Target, a bacterial Cu-Zn superoxide dismutase (possibly one domain of it): MAGVAVFQGAGDVSGSVLFEEQAGGVRVLVDLVVPPGAHGFHIHRAGDLRGVGCAGACDHWSLPRDGTQHGGPPGSGSRRHTGDLGNIVGPRVRRRYWLAGVRARDLWGRTVIVHADPDDLGRGGHPDSLTTGHSGARIGCAVIGRTTARRRTQKRL

Starting design, an 84-residue minibinder: QLSEKEKEFIKRAKKILKKLKKIAKKHNKKASAKIEIINGRLLAIYRLTFKDDDDEEFEQDLALPFNPDRPIEEFDLEEFVLAQ

Structure prediction before any mutation:
């Protein structure tokens, strides 16, 4: 079971994010080109890209077990939304995550969003630190579609 | 010009990097850090670099902001190195 979000190169974000279901969770494989600097990186609840700045994608996604307080990426030790992925650092991003206790069906139809500003991981002391990480505008939005493709292994003979 | 609090943030970030390097080496990962100002925000950005079984290189970043009212706290270094 797999999902993929593709940033089609409109604006400053291009590439893809692959979600591969494995025993006990989902492996996330990020291959993006983004602007230089650190950018908040999150999975939002809805796949509705209508509205200014993908407003239809709504808030950061969370399973009931995780609650609604914004935090850092998996492994940061804080309370966090399930969809909080911390920061990605441009210009070229090749990283991975493990989302324990998540299935591919939990992800399909949601949106991956890249933000203009750094995610403060809930620690920045701003009014929106504990909701969005003070991450600023949404500069790239990609809906997670269903896919049969897994991570490609390049073999040359 | 950096404030005294900003200087202390950088000093503490360097101490954390030294510990992170030891743990990362145990797990065949390389650790580095940089201090950057991005959109007026001072950050300590920690990076792990490693290769998977297919010899593909990955990077894992944790960017921690300066907050004058909240000192940088040592995050769980082992958990960060192992989380992937």
């Amino acid at each position: 079971m797999a999902g993929v979000a593709v940033f089609q190169g409109a604006g400053d974000v291009s590439g893809s994010v692959l979600f591969e279901e494995q025993a006990g969770g989902v492996r996330v494989l990020v291959d993006l080109v983004v602007p230089p600097g650190a950018h908040g990186f999150h999975i939002h609840r809805a796949g509705d890209l209508r509205g200014v700045g993908c407003a239809g994608a709504c808030d950061h996604w969370s399973l009931p077990r995780d609650g609604t307080q914004h935090g850092g990426p998996p492994g940061s030790g804080s309370r966090r939304h399930t969809g909080d992925l911390g920061n990605i650092v441009g210009p070229r991003v090749r990283r991975r995550y493990w989302l324990a206790g998540v299935r591919a069906r939990d992800l399909w139809g949601r949106t991956v969003i890249v933000h203009a500003d750094p995610d403060d991981l809930g620690r920045g002391g701003h009014p929106d630190s504990l909701t969005t990480g003070h991450s600023g505008a949404r500069i790239g939005c990609a809906v997670i579609g269903r896919t049969t493709a897994r991570r490609r292994t390049q073999k040359r003979l | 010009q950096l404030s005294e609090k900003e200087k202390e943030f950088i000093k503490r970030a360097k101490k954390i990097l030294k510990k992170l390097k030891k743990i990362a080496k145990k797990h065949n990962k390389k650790a580095s850090a940089k201090i950057e100002i991005i959109n007026g925000r001072l950050l300590a950005i920690y990076r792990l670099t490693f290769k998977d079984d297919d010899d593909e290189e990955f990077e894992q970043d944790l960017a921690l902001p300066f907050n004058p009212d909240r000192p940088i706290e040592e995050f769980d270094l082992e958990e960060f190195v192992l989380a992937q």

The site combines an arginine-rich strand segment, R94 to R96, with nearby N87 and V89 and loops around G37, G75, D117 to R123 and H134. The binder's third strand runs along the arginine segment, while its first two strands meet the loop carrying D117 and P118. All structures and binding changes here are computational predictions, not observations. Each design is made from, and compared with, the best one so far, called the template.

## Design 1: E56P

The predicted affinity conferred by E56P trails that of the template by a wide margin. In the binder's third strand, E56 forms a salt bridge with target R94, whereas proline only grazes that arginine. Binder R70 and Q84 also lose contacts with target R123 and R96. The missing charge pair is a likely cause, though proline may also distort the strand.

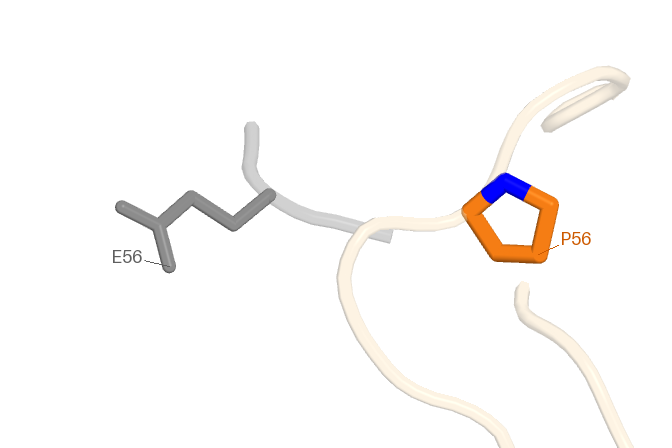
E56P, with the old binder overlaid on the new pose; close-ups show the old side chain in gray, the new in orange and target residues in blue, though none is near enough to draw here. Here and below, any dashes link polar atoms that lie close in one sampled model; only those that persist from model to model count as bonds in the text.

## Design 2: I38F

Taken alone, the I38F variant may well bind the target about as tightly as the template. I38, in the binder's first strand, rests against target G37, A38 and P118. Phenylalanine keeps G37 and P118 but gives up A38, suggesting that this nonpolar patch accepts either hydrophobic shape. The template retains isoleucine.

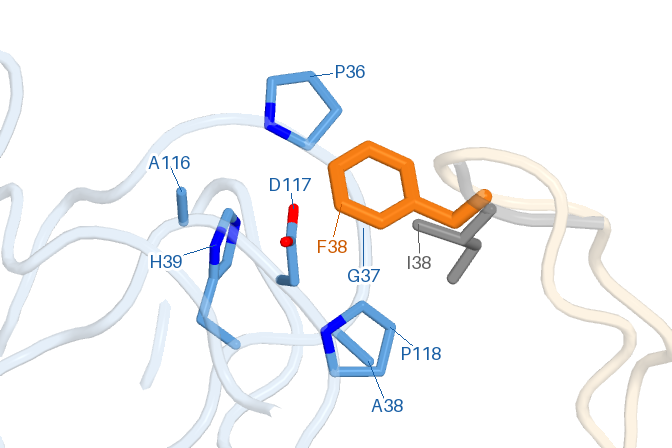
I38F beside target P36 to H39 and A116 to P118.

## Design 3: E79I

With E79I, the design likely ranks below the template as a binder. Position 79, in the binder's second helix, lies against target G75 with either side chain, and the hydrogen bond from binder Q84 to target R96 disappears. A glycine loop offers isoleucine little to bury itself against, and losing an acid may be unfavorable near an arginine-rich target.

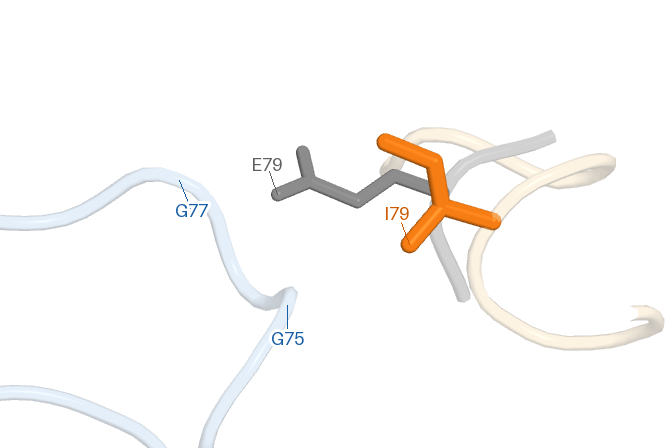
E79I with target G75 and G77.

## Design 4: K34I/F58W

With K34I/F58W, predicted binding suffers. Position 34, in the binder's first strand, has no stable target contact as either residue. In the third strand, F58 lies along target R94, R95 and R96, and tryptophan extends this to L29. Binder I45 also gains contact with target V89, and E57 a backbone hydrogen bond to R94. These additions do not explain the decline, and the edits cannot be judged separately.

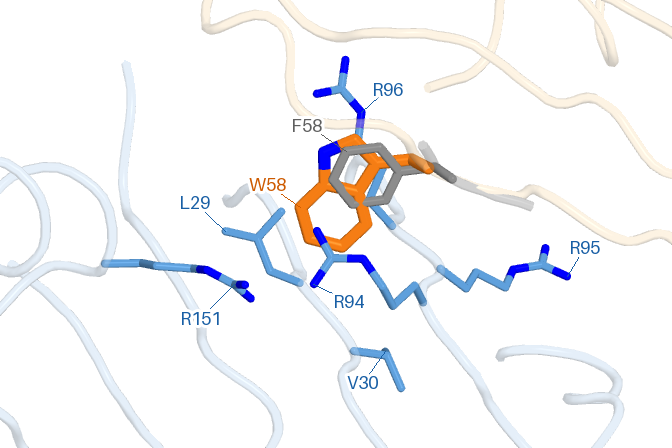
F58W among target L29, V30, R94 to R96 and R151.

## Design 5: E79D

If E79D is made in this binder, predicted binding stays about the same. The shorter aspartate hardly reaches target G75, and the contacts of binder R70 with target R123 and of binder Q84 with target R96 lapse, apparently at little cost. Set beside E79I, this suggests that negative charge matters more at position 79 than touching G75. The template keeps E79.

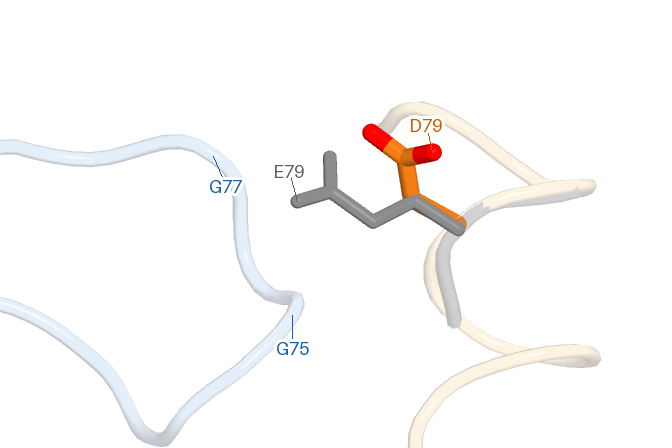
E79D with target G75 and G77.

## Design 6: Q84M

The computed affinity conferred by Q84M falls short of the template's. The binder's C-terminal glutamine hydrogen-bonds to target R96, while methionine merely leans against it. Binder Q60 gains contact with target R95, but R70 and E73 disengage from target R123, removing the E73 salt bridge. Since E79D shed the Q84 hydrogen bond harmlessly, that loss alone seems an incomplete explanation.

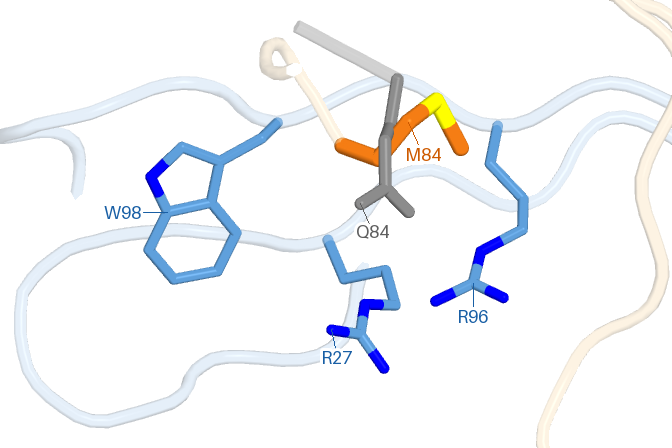
Q84M near target R27, R96 and W98.

## Design 7: D61P

Taken alone, the D61P variant may well bind the target more tightly than the template. D61, in the binder's third strand, touches target V89 and makes a backbone hydrogen bond to R95. Proline nestles against both residues, although the hydrogen bond is absent from this model. A nonpolar ring plausibly suits valine and the arginine's aliphatic stem better than a carboxylate does, and may also stiffen the backbone. D61P enters the template.

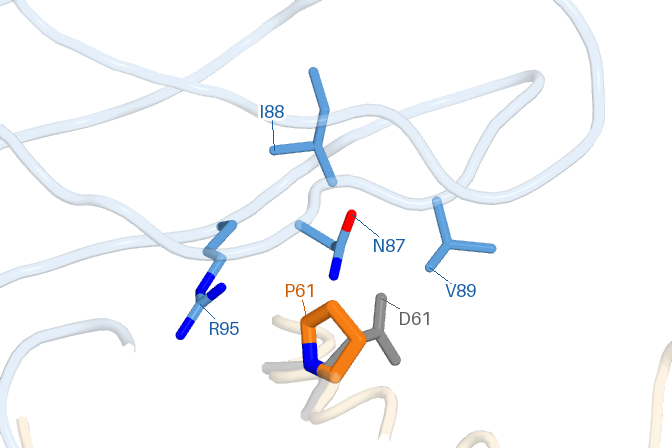
D61P facing target N87, I88, V89 and R95.

## Design 8: L43F/N67H

With L43F/N67H, the design likely ranks far below the template. Position 43, in the binder's second strand, contacts target P118 as either residue. In a binder loop, N67 hydrogen-bonds to the backbone of target R123, whereas histidine sits against G124 instead. Binder R41 also loses its salt bridge with target D117 and its hydrogen bond to the P118 backbone. The larger phenylalanine may displace this neighbor, but either edit could be responsible.

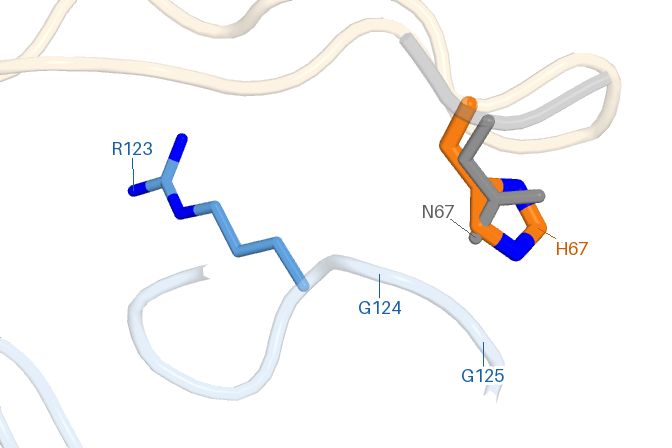
N67H beside target R123, G124 and G125.

## Design 9: E59V/R70G

As for E59V/R70G, modelled binding suffers severely. Valine preserves the main-chain hydrogen bond between the binder's third strand and target R94. Glycine removes the binder loop arginine from beside target R123, which should relieve repulsion. Contacts shift elsewhere: binder L62 leaves target P73, P65 moves from R123 to L121, and Q60 and N67 settle against R95 and R123. Glycine may loosen the loop, but the contacts give no clear account of so large a drop.

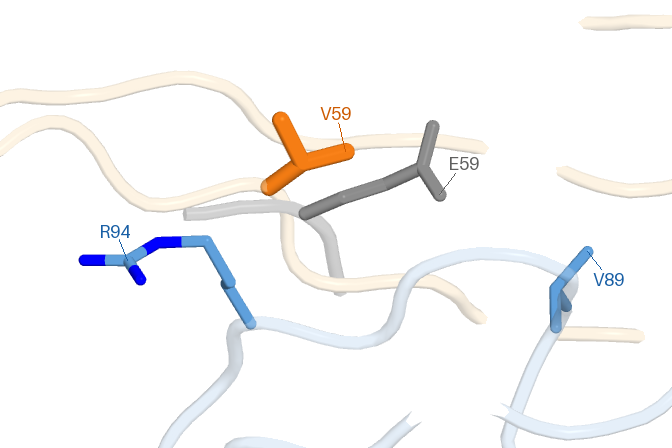
E59V with target V89 and R94.

## Design 10: N39Y/E79K

If N39Y/E79K is introduced, predicted binding goes down sharply. Binder loop residue N39 hydrogen-bonds to target D117, while tyrosine offers only surface contact. K79 still touches target G75 but reverses the charge at that position. Both changes are plausible liabilities, and a regained backbone hydrogen bond from binder P61 to target R95 does not compensate.

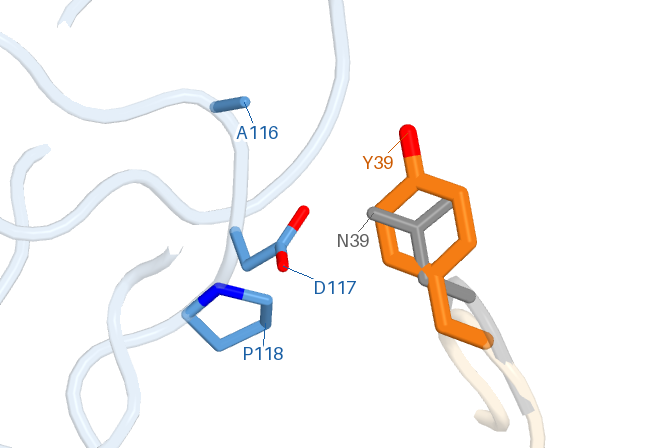
N39Y next to target A116, D117 and P118.

## Design 11: F58Y/E59T

The predicted affinity conferred by F58Y/E59T exceeds that of the template. Tyrosine keeps the contacts of F58 with target R95 and R96 and adds L29. Threonine, a good strand former, maintains the main-chain hydrogen bond to R94. Neighboring binder Q60 now lies against R95 and R96 and hydrogen-bonds to the R96 backbone, suggesting a better-seated third strand. Neither edit can be credited alone, and reaching L29 is no guarantee, since W58 also did so. Both edits join the template.

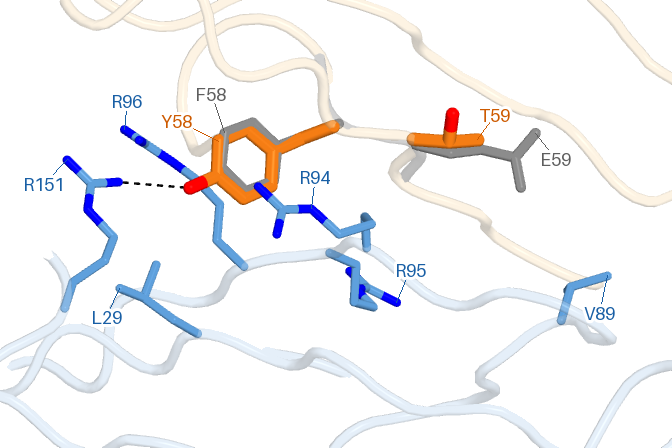
F58Y/E59T with target L29, V89, R94 to R96 and R151.

## Design 12: A63V/E79M

The A63V/E79M variant may well bind the target less tightly than the template. In the binder's third strand, A63 touches target N87, and valine additionally reaches A38. Binder I38 loses its own contact with A38, and L62 leaves target P73, hinting at crowding. M79 stays against target G75 but removes the acid, which could equally account for the decline.

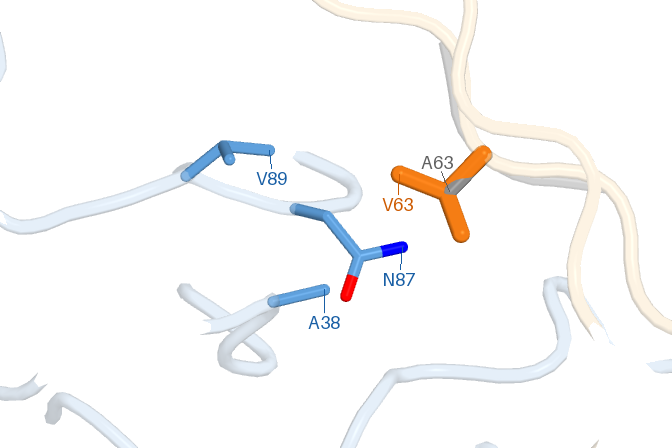
A63V between target A38, N87 and V89.

## Design 13: D52F/E73M

With D52F/E73M, the design likely ranks far below the template. In the template, D52 of the binder's second strand forms a salt bridge with target R96, and loop residue E73 only brushes target R123. The variant cannot be placed reliably on the target, so its contacts are unknown. Replacing acids near arginines with hydrophobic residues is a plausible but uncertain cause.

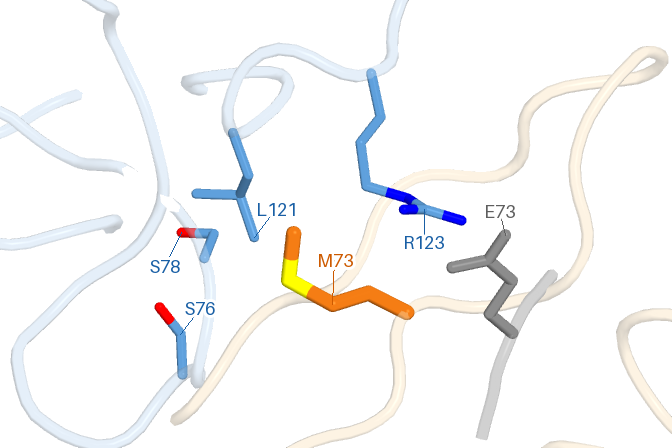
E73M with target S76, S78, L121 and R123.

## Design 14: D52Y

In the case of D52Y, computed binding suffers heavily. Tyrosine lies against target R96 but cannot replace the salt bridge. Binder F50 and Q60 lose interactions with R96, and Y58 leaves target L29, while Q84 gains a hydrogen bond to R27. This single edit suggests that the small acid helps organize the interface around R96.

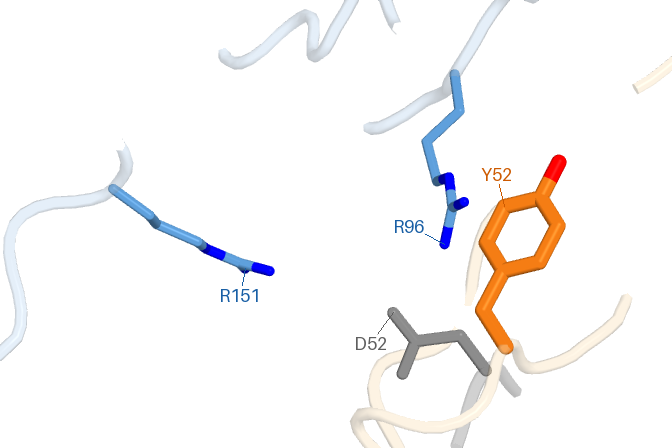
D52Y near target R96 and R151.

## Design 15: D52S/A63L

If D52S/A63L is made, predicted binding goes down steeply. Serine reduces the salt bridge with target R96 to a hydrogen bond, although binder D53 now pairs with that arginine. Leucine still contacts target N87, while binder I38 leaves target G37 and P61 loses its backbone hydrogen bond to R95. Either the substitute charge pair is inadequate or leucine is too bulky, and both may apply.

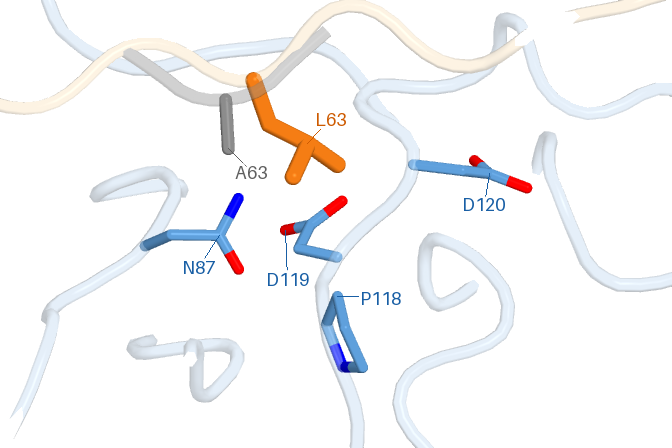
A63L beside target N87 and P118 to D120.

## Design 16: F50Y/L64K

The expected affinity conferred by F50Y/L64K lags far behind that of the template. F50, in the binder's second strand, lies against target R96, and L64, in the third, skims L121 and R123. No trustworthy pose emerges for the variant. Lysine might repel R123 or disturb the binder's own packing, and the added hydroxyl might fit poorly, but these remain conjectures.

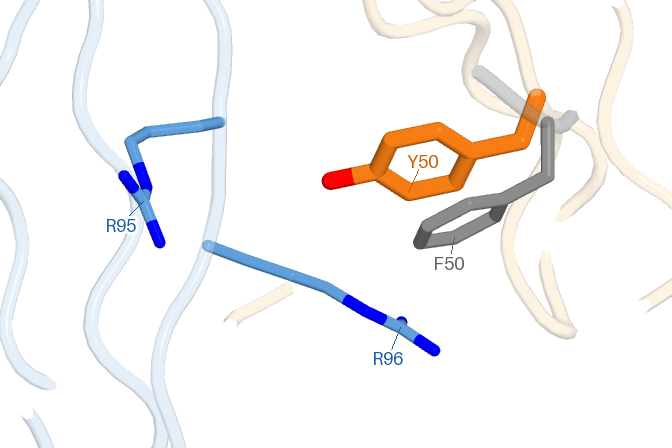
F50Y with target R95 and R96.

## Final design

The best design overall is design 11, carrying F58Y/E59T/D61P: QLSEKEKEFIKRAKKILKKLKKIAKKHNKKASAKIEIINGRLLAIYRLTFKDDDDEEYTQPLALPFNPDRPIEEFDLEEFVLAQ

It is predicted to bind far better than the starting design, and its interface is modelled with confidence.

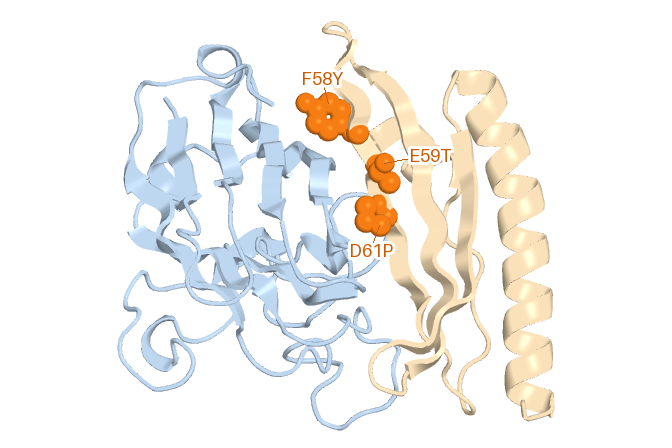
The final complex, with the target in pale blue, the binder in pale orange and side chains that differ from the start as orange spheres.

## What the target wants

The predictions favor a binder strand seated along target R94 to R96, with tyrosine at 58 and threonine at 59 as a pair, Q60 bonding to the R96 backbone, and proline at 61 against V89 and R95. Acids flank this strand pairing: binder D52 meets target R96, E56 meets R94, and D54, which no edit tests, meets R151.

At the target's D117 and P118 loop, the favored design keeps the polar interactions of binder N39 and R41, with L43 and a hydrophobic residue at 38 covering P118. Position 79 appears to prefer an acid of either length.

The predictions argue against removing the acids at 52, 56 or 79, or placing methionine at 84. Larger residues at 43 or 63, glycine at 70 and lysine at 64 are also suspect, though each is tested only alongside another edit. Extra contacts alone do not reliably improve predicted binding.